# Shaping a nanobody against a DUF3253 protein

A surface rich in alanine is hard to grip. Its methyl groups offer little area to bury and no side-chain hydrogen bonds, so a binder must fit closely while accommodating any charges nearby. That is the problem posed by this largely helical site on a DUF3253 domain-containing protein from an unclassified Salinisphaera.

Target sequence: MSRLEDADPIIAAIRRLTGSRGPDRTCCPSEVARRVAADDWRSAMSAVRAAAVTLACRGEIDICRGGLTLDPEAPLRGPIRLRRRGC

Starting nanobody: QVQLVESGGGSVQAGGSLRLSCAASGQISSSMVFGWFRQAPGKEREGVAALMESIGFTYYADSVKGRFTVSLDNAKNTVYLQMNSLKPEDTALYYCAATLPLRGRADRPESYDYWGQGTQVTVSA

Predicted structure:
Amino acid sequence: MSRLEDADPIIAAIRRLTGSRGPDRTCCPSEVARRVAADDWRSAMSAVRAAAVTLACRGEIDICRGGLTLDPEAPLRGPIRLRRRGC
Amino acid sequence: QVQLVESGGGSVQAGGSLRLSCAASGQISSSMVFGWFRQAPGKEREGVAALMESIGFTYYADSVKGRFTVSLDNAKNTVYLQMNSLKPEDTALYYCAATLPLRGRADRPESYDYWGQGTQVTVSA
């Protein structure tokens, strides 16, 4: 089943990294950005954050800060972490 | 800074197999996205498959899933498209493409900076 998101490597990278870490560990958005954009990773950060918001709004991941789950529909300011959400 | 040269095209009967090769040279990275595209007469160029090794990403168009496989040989910097169970509707000029970073979707031609010149695949009934 091909979805439009299946062709988006940033979404794929977030799913892969949060999946490998499991629900008890987080990853930082810059880890994703470095995987998809190598030396140009800073330019990918806004796209990574947008993809994370998309996935969090769908319930696939949590966006966290300091152990707290953030509301993905609110403005996200400052450092965040990404974590797989259980079903 | 990246050159792509496709090979392996040809004519086969329906049900047959072909393997396309795309030799890449220049500044190659494991985060580079490689894509295979095809364009049949009277149709627009469409994404067929894509790969980004650094994250284990692959993409296949619905029309080729289960029949085509994209892979990369790092030692040769060569991307392959294995095409099995070929159908007449697979007849097209096939292009290899690459980009770093990928800006957008892997199935869109406008996402890619580098292109090969294409190799013809013809599948007869």
């Amino acid at each position: 089943m091909s979805r439009l998101e299946d062709a988006d490597p940033i979404i794929a990278a977030i799913r892969r990294l949060t999946g490998s870490r499991g629900p008890d560990r987080t990853c930082c958005p810059s880890e994703v950005a470095r995987r998809v954009a190598a030396d140009d990773w800073r330019s990918a950060m806004s796209a990574v954050r947008a993809a994370a918001v998309t996935l969090a709004c769908r319930g696939e991941i949590d966006i966290c800060r300091g152990g707290l789950t953030l509301d993905p529909e609110a403005p996200l300011r400052g450092p965040i972490r990404l974590r797989r959400r259980g079903c | 800074q990246v050159q792509l040269v496709e090979s392996g095209g040809g004519s086969v009967q329906a049900g047959g197999s072909l393997r396309l090769s795309c030799a890449a040279s220049g500044q190659i990275s494991s985060s580079m996205v490689f894509g295979w595209f095809r364009q049949a007469p009277g149709k627009e160029r469409e994404g067929v498959a894509a790969l980004m090794e650094s994250i284990g990403f692959t993409y296949y168009a619905d029309s080729v899933k289960g029949r085509f496989t994209v892979s990369l040989d790092n030692a040769k910097n060569t991307v392959y498209l294995q095409m099995n169970s070929l159908k007449p509707e697979d007849t097209a000029l096939y292009y290899c493409a690459a980009t770093l970073p990928l800006r957008g979707r892997a199935d869109r031609p406008e996402s890619y900076d580098y292109w090969g010149q294409g190799t013809q695949v013809t599948v007869s009934a």

All structures and binding effects described here come from computation, and none has been measured. Residues are numbered sequentially along each chain, not by an antibody scheme. Each trial mutates the nanobody and is compared with the template, the best design up to that point.

## CDR2 and CDR3 across the helical face

Trial 1 changes Tyr59 to Gly in CDR2, and predicted affinity is lower. The tyrosine rests against target Asp6 and Ala7, whereas the variant cannot be placed reliably on the target. Glycine removes the ring and loosens the backbone, and either could be the cost.

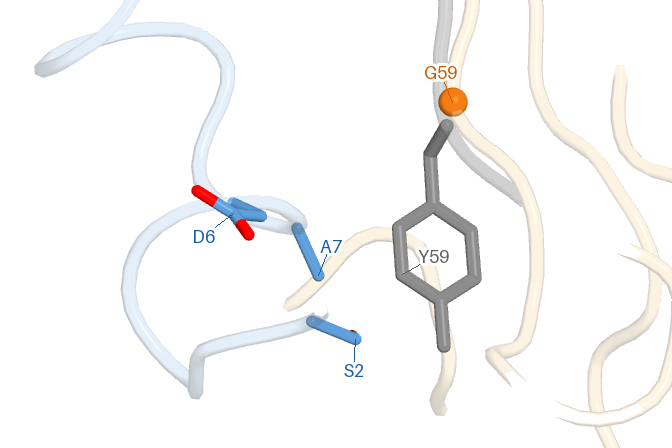
Tyr59 to Gly, overlaid on the template's pose near target Ser2, Asp6 and Ala7, with the old side chain gray, the new one orange and target residues blue. Dashes in these pictures mark polar contacts in a single prediction; the description keeps to bonds found in a majority of the models.

Trial 2 changes Arg103 to Leu in CDR3, and the variant ranks higher. Arginine has no stable partner, but leucine settles against target Ala44, plausibly because a hydrophobic branch suits a bare methyl group. Elsewhere, binder Phe57 reaches target Asp8, and framework Asp62 trades its contacts with target Ser2 for a salt bridge to Arg3. Leu103 joins the template.

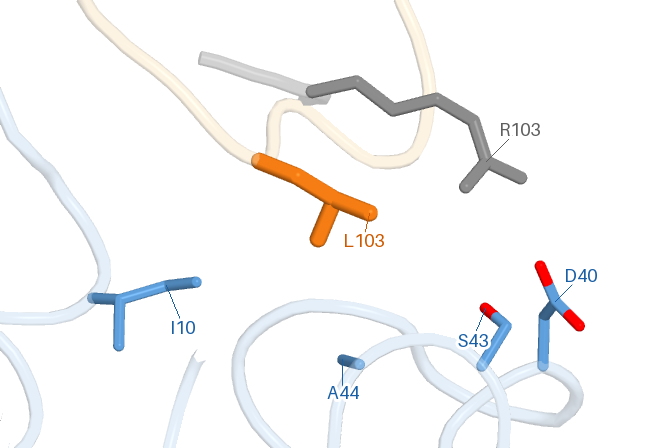
Arg103 to Leu, with target Ile10, Asp40, Ser43 and Ala44.

Trial 3 combines Leu100 to Thr with Ala106 to Leu, which is predicted to diminish binding sharply. In the template, Leu100 touches target Ala37, and Ala106 makes a backbone-to-backbone hydrogen bond with target Ala7. The variant has no dependable pose. A bulky residue might crowd that close backbone approach, but the two mutations cannot be separated.

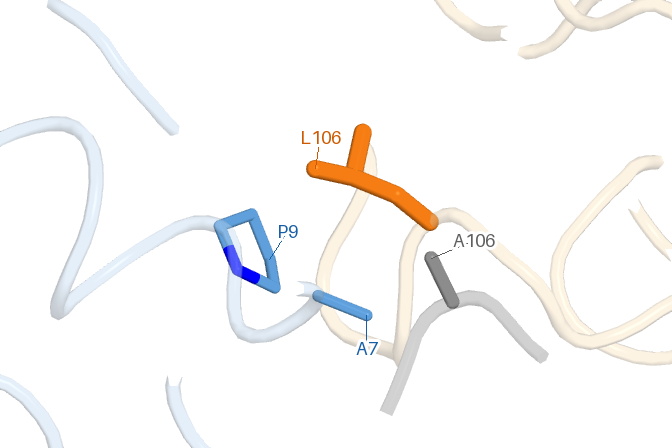
Ala106 to Leu, with target Ala7 and Pro9.

## The target's Arg35 to Ser43 stretch

Trial 4, Pro101 to Tyr in CDR3, is expected to hurt. Tyrosine keeps proline's contact with target Ala37, extends to Asp40 and hydrogen-bonds to Ser43. However, binder Ser31 and Ser54 lose their hydrogen bonds to the target's Arg35 backbone, and binder Met52 leaves target Pro9. The larger ring may gain its contacts by shifting the neighboring loops.

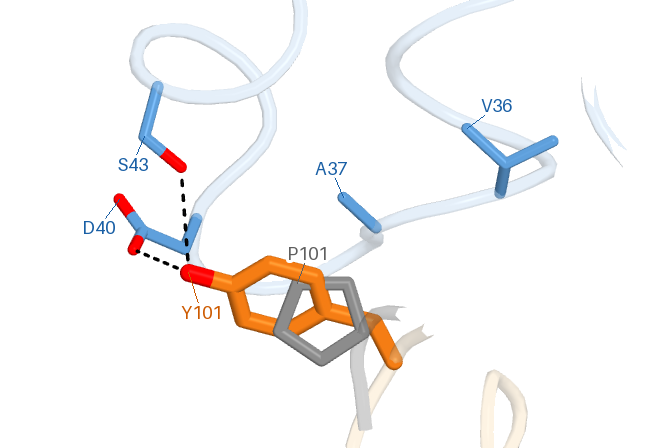
Pro101 to Tyr, with target Val36, Ala37, Asp40 and Ser43.

Trial 5 pairs Ser31 to Met in CDR1 with Pro101 to Glu, and it ranks far lower. Methionine lacks the hydroxyl that bonds to the target's Arg35 backbone, and glutamate would bring a negative charge close to target Asp40. No reliable complex emerges, so both explanations remain conjecture.

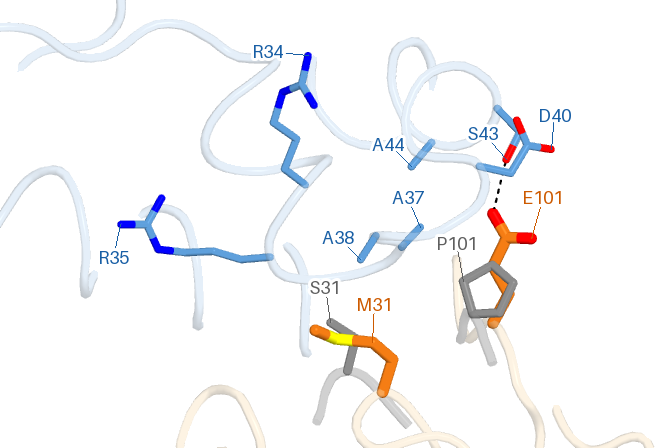
Pro101 to Glu and Ser31 to Met, with target Arg35, Ala37, Asp40 and Ser43 among the residues drawn.

## CDR3 at target Leu4 and Ala44

Trial 6 changes Arg105 to Val and is predicted to be harmful. Arginine lies against both target Leu4 and Ala7, while valine reaches only Ala7. Being hydrophobic is apparently not enough here, as the side chain also needs reach.

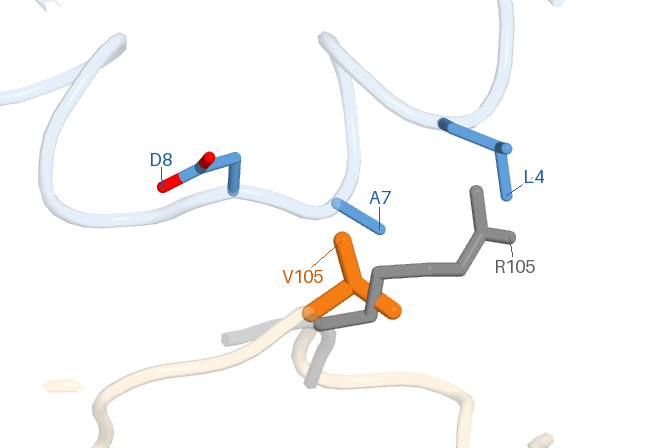
Arg105 to Val, with target Leu4, Ala7 and Asp8.

In trial 7, Leu103 to Ala, predicted affinity is much lower. The contact with target Ala44 disappears, as does that of binder Met52 with target Pro9. Since neither arginine nor alanine holds steadily here, leucine's advantage seems to lie in its nonpolar bulk.

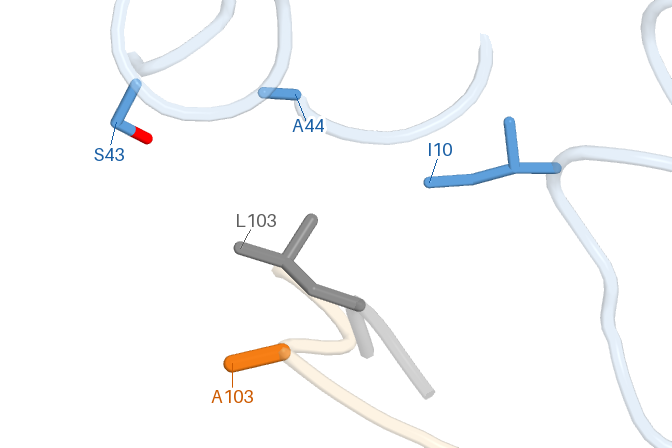
Leu103 to Ala, with target Ile10, Ser43 and Ala44.

## The target surface from Pro9 to Ala37

Trial 8 changes Ile55 to Asp in CDR2 and is expected to hurt badly. Isoleucine nestles among target Pro9, Ala12, Ala13 and Arg35, with its backbone hydrogen-bonded to Arg16. The aspartate variant finds no convincing pose. Despite the nearby arginines, burying a carboxylate against this mostly nonpolar patch probably costs too much.

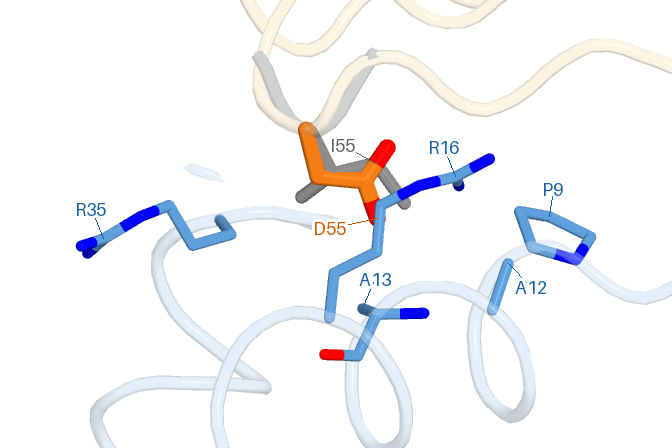
Ile55 to Asp, overlaid on the template's pose, with target Pro9, Ala12, Ala13, Arg16 and Arg35.

Trial 9, Leu100 to Lys, is predicted to be harmless, ranking about level with the template. Lysine gives up the contact with target Ala37. Binder Ser31 and Ser54 also lose their bonds to target Arg35, and binder Ile55 leaves target Ala13. The contacts do not explain this tolerance, which warns against reading too much into any one lost bond. The template keeps leucine.

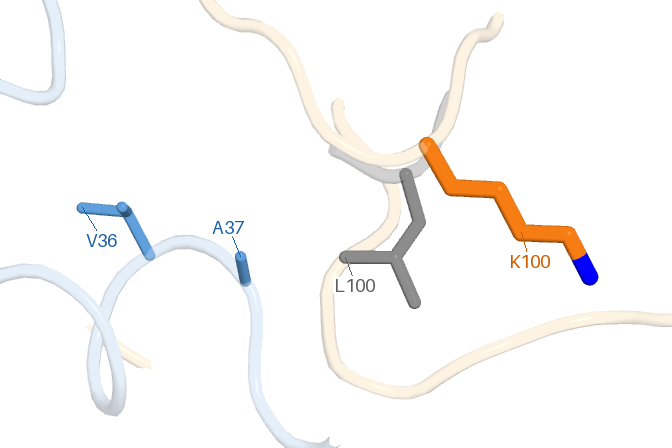
Leu100 to Lys, with target Val36 and Ala37.

Trial 10 combines Ser54 to Arg with Pro101 to Leu and ranks lower. Arg54 hydrogen-bonds to the backbone of target Arg34 as well as Arg35 and touches Ala38, while Leu101 stays on target Ala37. Binder Ser31, Met52 and Ile55 each lose a contact, so the local gain may come at the expense of the wider fit.

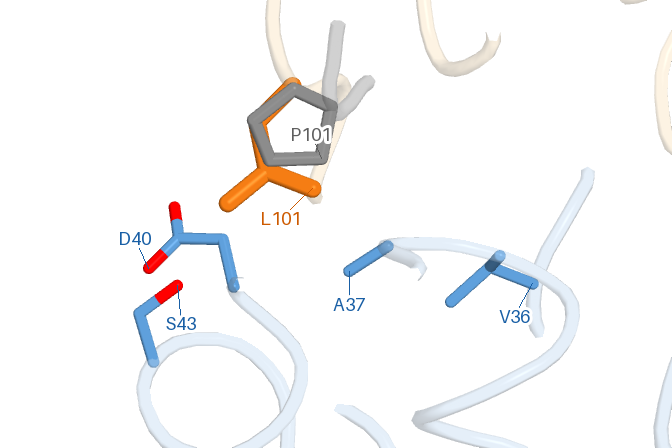
Pro101 to Leu, with target Val36, Ala37, Asp40 and Ser43.

## The target's N-terminal segment and its neighbors

Trial 11 introduces Gly56 to Pro, Thr58 to Lys, Arg105 to Ile and Ala106 to Val, together predicted to diminish binding greatly. The original CDR2 pair only grazes the target, while the CDR3 pair holds target Leu4 and Ala7. The variant's placement is uncertain. Proline and β-branched residues restrict the backbone and might distort either loop.

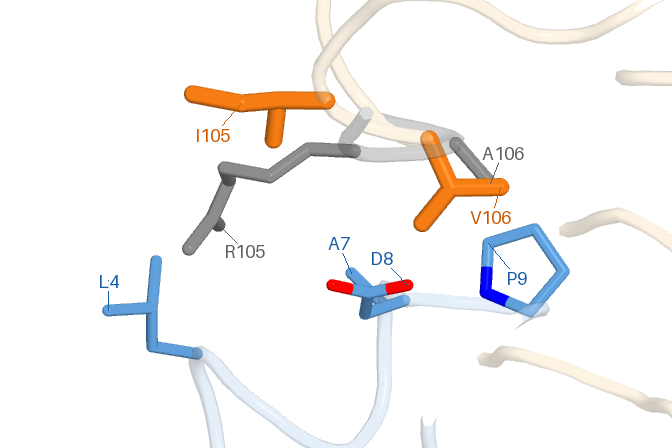
Arg105 to Ile and Ala106 to Val, overlaid on the template's pose, with target Leu4, Ala7, Asp8 and Pro9.

Trial 12 pairs Arg105 to Phe with Asp107 to Ser and is predicted to boost binding. Phenylalanine covers target Leu4 and Ala7 and adds Asp8, although binder Tyr59 loses touch with target Asp6. Position 107 only brushes target Ala7 before and after. The broad ring may supply the reach valine lacked, and removing a negative charge near an acidic segment may also help. Both mutations enter the template.

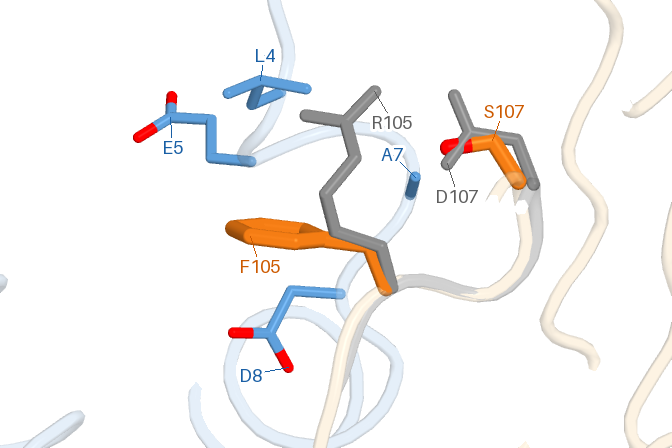
Arg105 to Phe and Asp107 to Ser, with target Leu4, Glu5, Ala7 and Asp8.

## Around target Pro9 and Asp40

Trial 13 makes two conservative mutations, Ile55 to Val and Leu102 to Ile, and predicted affinity is far lower. Valine, one carbon smaller, retains target Ala13, Arg16 and Arg35 but loses Ala12. Position 102 stays on target Pro9. The shortened side chain is a plausible cause, though so small a change in contacts hardly accounts for the size of the drop.

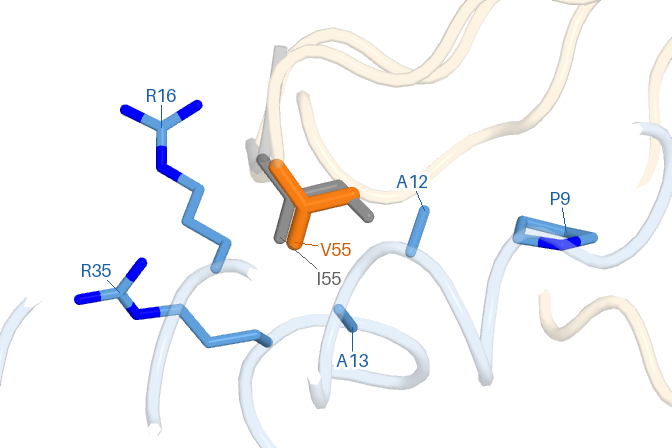
Ile55 to Val, with target Pro9, Ala12, Ala13, Arg16 and Arg35.

Trial 14 brings Gly56 to Lys, Leu102 to Arg, Leu103 to Ser and Ser107 to Pro, and it ranks far lower. The leucines that cover target Pro9 and Ala44 become charged or polar, and no trustworthy pose remains. Losing that nonpolar cover is a likely reason, but the peripheral mutations could contribute.

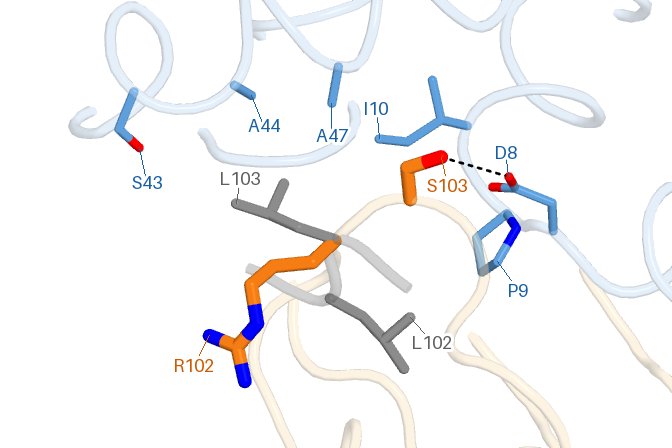
Leu103 to Ser and Leu102 to Arg, with target Asp8, Pro9, Ile10, Ser43, Ala44 and Ala47.

Trial 15 applies Pro101 to Tyr to the current template and is predicted to be very harmful. Tyrosine again spans target Ala37 and Asp40, this time hydrogen-bonding to Asp40. Binder Ser31 loses its hold on target Arg35 and Val36, and binder Ile55 shifts from target Ala12 to Pro9. As in trial 4, the ring appears to disturb its surroundings.

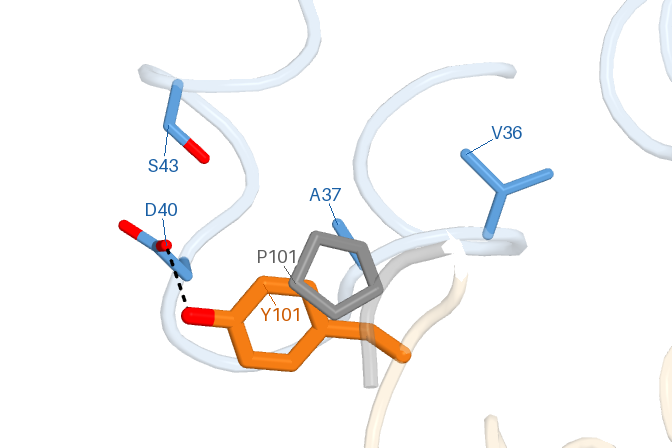
Pro101 to Tyr, with target Val36, Ala37, Asp40 and Ser43.

Trial 16 combines Ile55 to Val with Pro101 to Tyr, and predicted affinity is again much lower. Tyrosine alone still gives a defined complex, but this pair does not. That suggests the full isoleucine helps seat CDR2 near target Ala13 and Arg35.

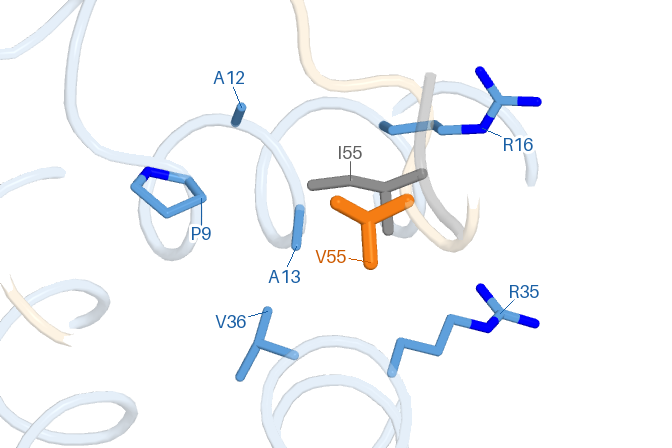
Ile55 to Val, with target Pro9, Ala12, Ala13, Arg16, Arg35 and Val36.

Trial 17 introduces Met52 to Gln, Leu100 to Arg, Pro101 to Tyr and Leu102 to Ile, a set that is expected to help. Gln52 exchanges methionine's packing on target Pro9 and Val36 for a hydrogen bond to the Val36 backbone. Arg100 has no stable partner, Tyr101 bonds to target Asp40, and Ile102 stays on target Pro9. Binder Ser31 and Ile55 shift much as in trial 15, but Ile55 also gains target Val36.

The new backbone bond may compensate for what the tyrosine displaces, though no mutation can be credited individually. All four pass into the template.

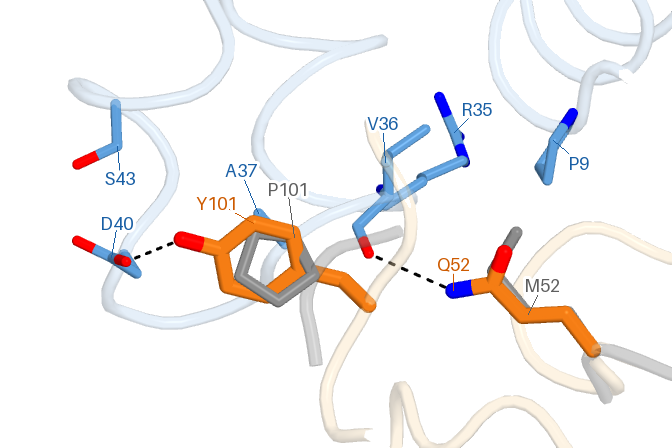
Pro101 to Tyr and Met52 to Gln, with target Pro9, Arg35, Val36, Ala37, Asp40 and Ser43.

Trial 18 makes Ser31 to Ala, Gln52 to Glu, Ile55 to Tyr and Gly56 to Gln, which are predicted to diminish binding severely. The model cannot settle on a pose. Glutamate lacks the amide donor with which glutamine can bond to target Val36, and tyrosine may be too large for isoleucine's niche, but neither effect is isolated.

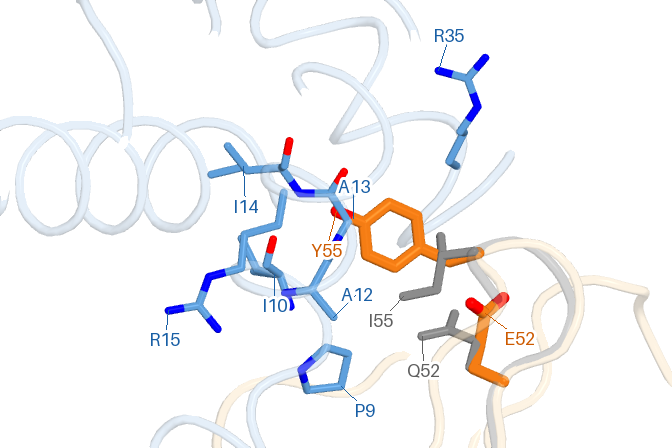
Ile55 to Tyr and Gln52 to Glu, overlaid on the template's pose, with target Pro9, Ala12, Ala13 and Arg35 among the residues drawn.

Trial 19 combines Ile55 to Val, Ile102 to Val, Gly104 to Phe and Phe105 to Gly, and it ranks far lower. Val55 loses target Pro9, while Val102 keeps it. Phe104 reaches target Leu4, Asp8 and Ala47, and Gly105 gives up its packing, including Ala7, for a hydrogen bond from its backbone to Asp8. Binder Tyr101 adds a bond to target Ser43. These gains apparently cannot offset the smaller side chains or the relocated ring.

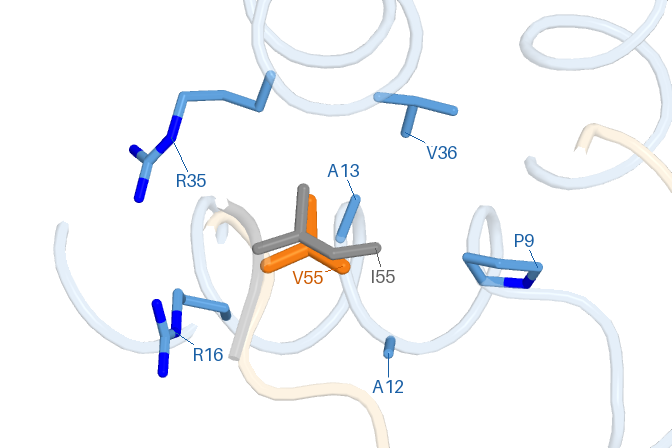
Ile55 to Val, with target Pro9, Ala12, Ala13, Arg16, Arg35 and Val36.

## The whole interface

The best design is that of trial 17, which ranks far higher than the starting nanobody and has a confidently modelled interface. It carries Met52 to Gln, Leu100 to Arg, Pro101 to Tyr, Leu102 to Ile, Arg103 to Leu, Arg105 to Phe and Asp107 to Ser.

Final nanobody: QVQLVESGGGSVQAGGSLRLSCAASGQISSSMVFGWFRQAPGKEREGVAALQESIGFTYYADSVKGRFTVSLDNAKNTVYLQMNSLKPEDTALYYCAATRYILGFASRPESYDYWGQGTQVTVSA

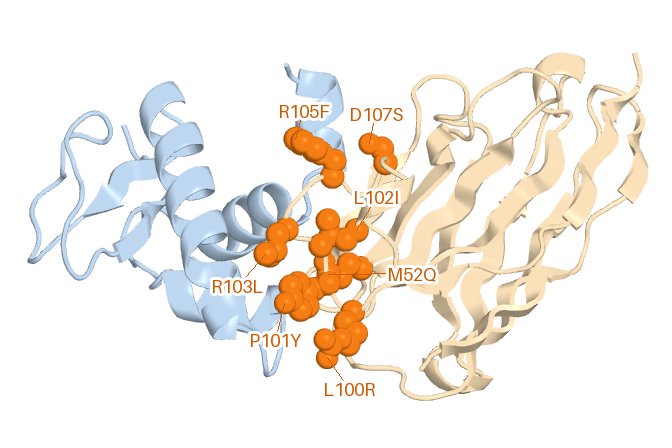
The final complex, with the target pale blue, the nanobody pale orange and the side chains that differ from the start as orange spheres.

The predictions favor hydrophobic side chains sized to cover this target's small residues. In CDR2, binder Ile55 fits among target Pro9, Ala13, Arg35 and Val36, while binder Phe57 and Tyr59 cover target Ala7. In CDR3, they favor an aliphatic residue at 102 over target Pro9, leucine at 103 against Ala44 and Ala47, and a large side chain such as phenylalanine at 105 across Leu4, Ala7 and Asp8.

Polar contacts complete the modelled interface. Binder Gln52, Ser54 and Ala106 bond to the target backbone at Val36, Arg35 and Ala7, respectively, and binder Asp62 pairs with target Arg3. Binder position 100 tolerates a long, positively charged residue. Tyr101 can engage target Asp40, but it is favored only together with the mutations at 52, 100 and 102.

The predictions argue against placing aspartate at binder position 55 and against shrinking 59, 103 or 105. Valine at 55 and larger residues at 106 are also best avoided, although they appear only in combinations. Above all, they favor contacts that fit with the rest of the interface, since several variants gain a hydrogen bond and still rank lower.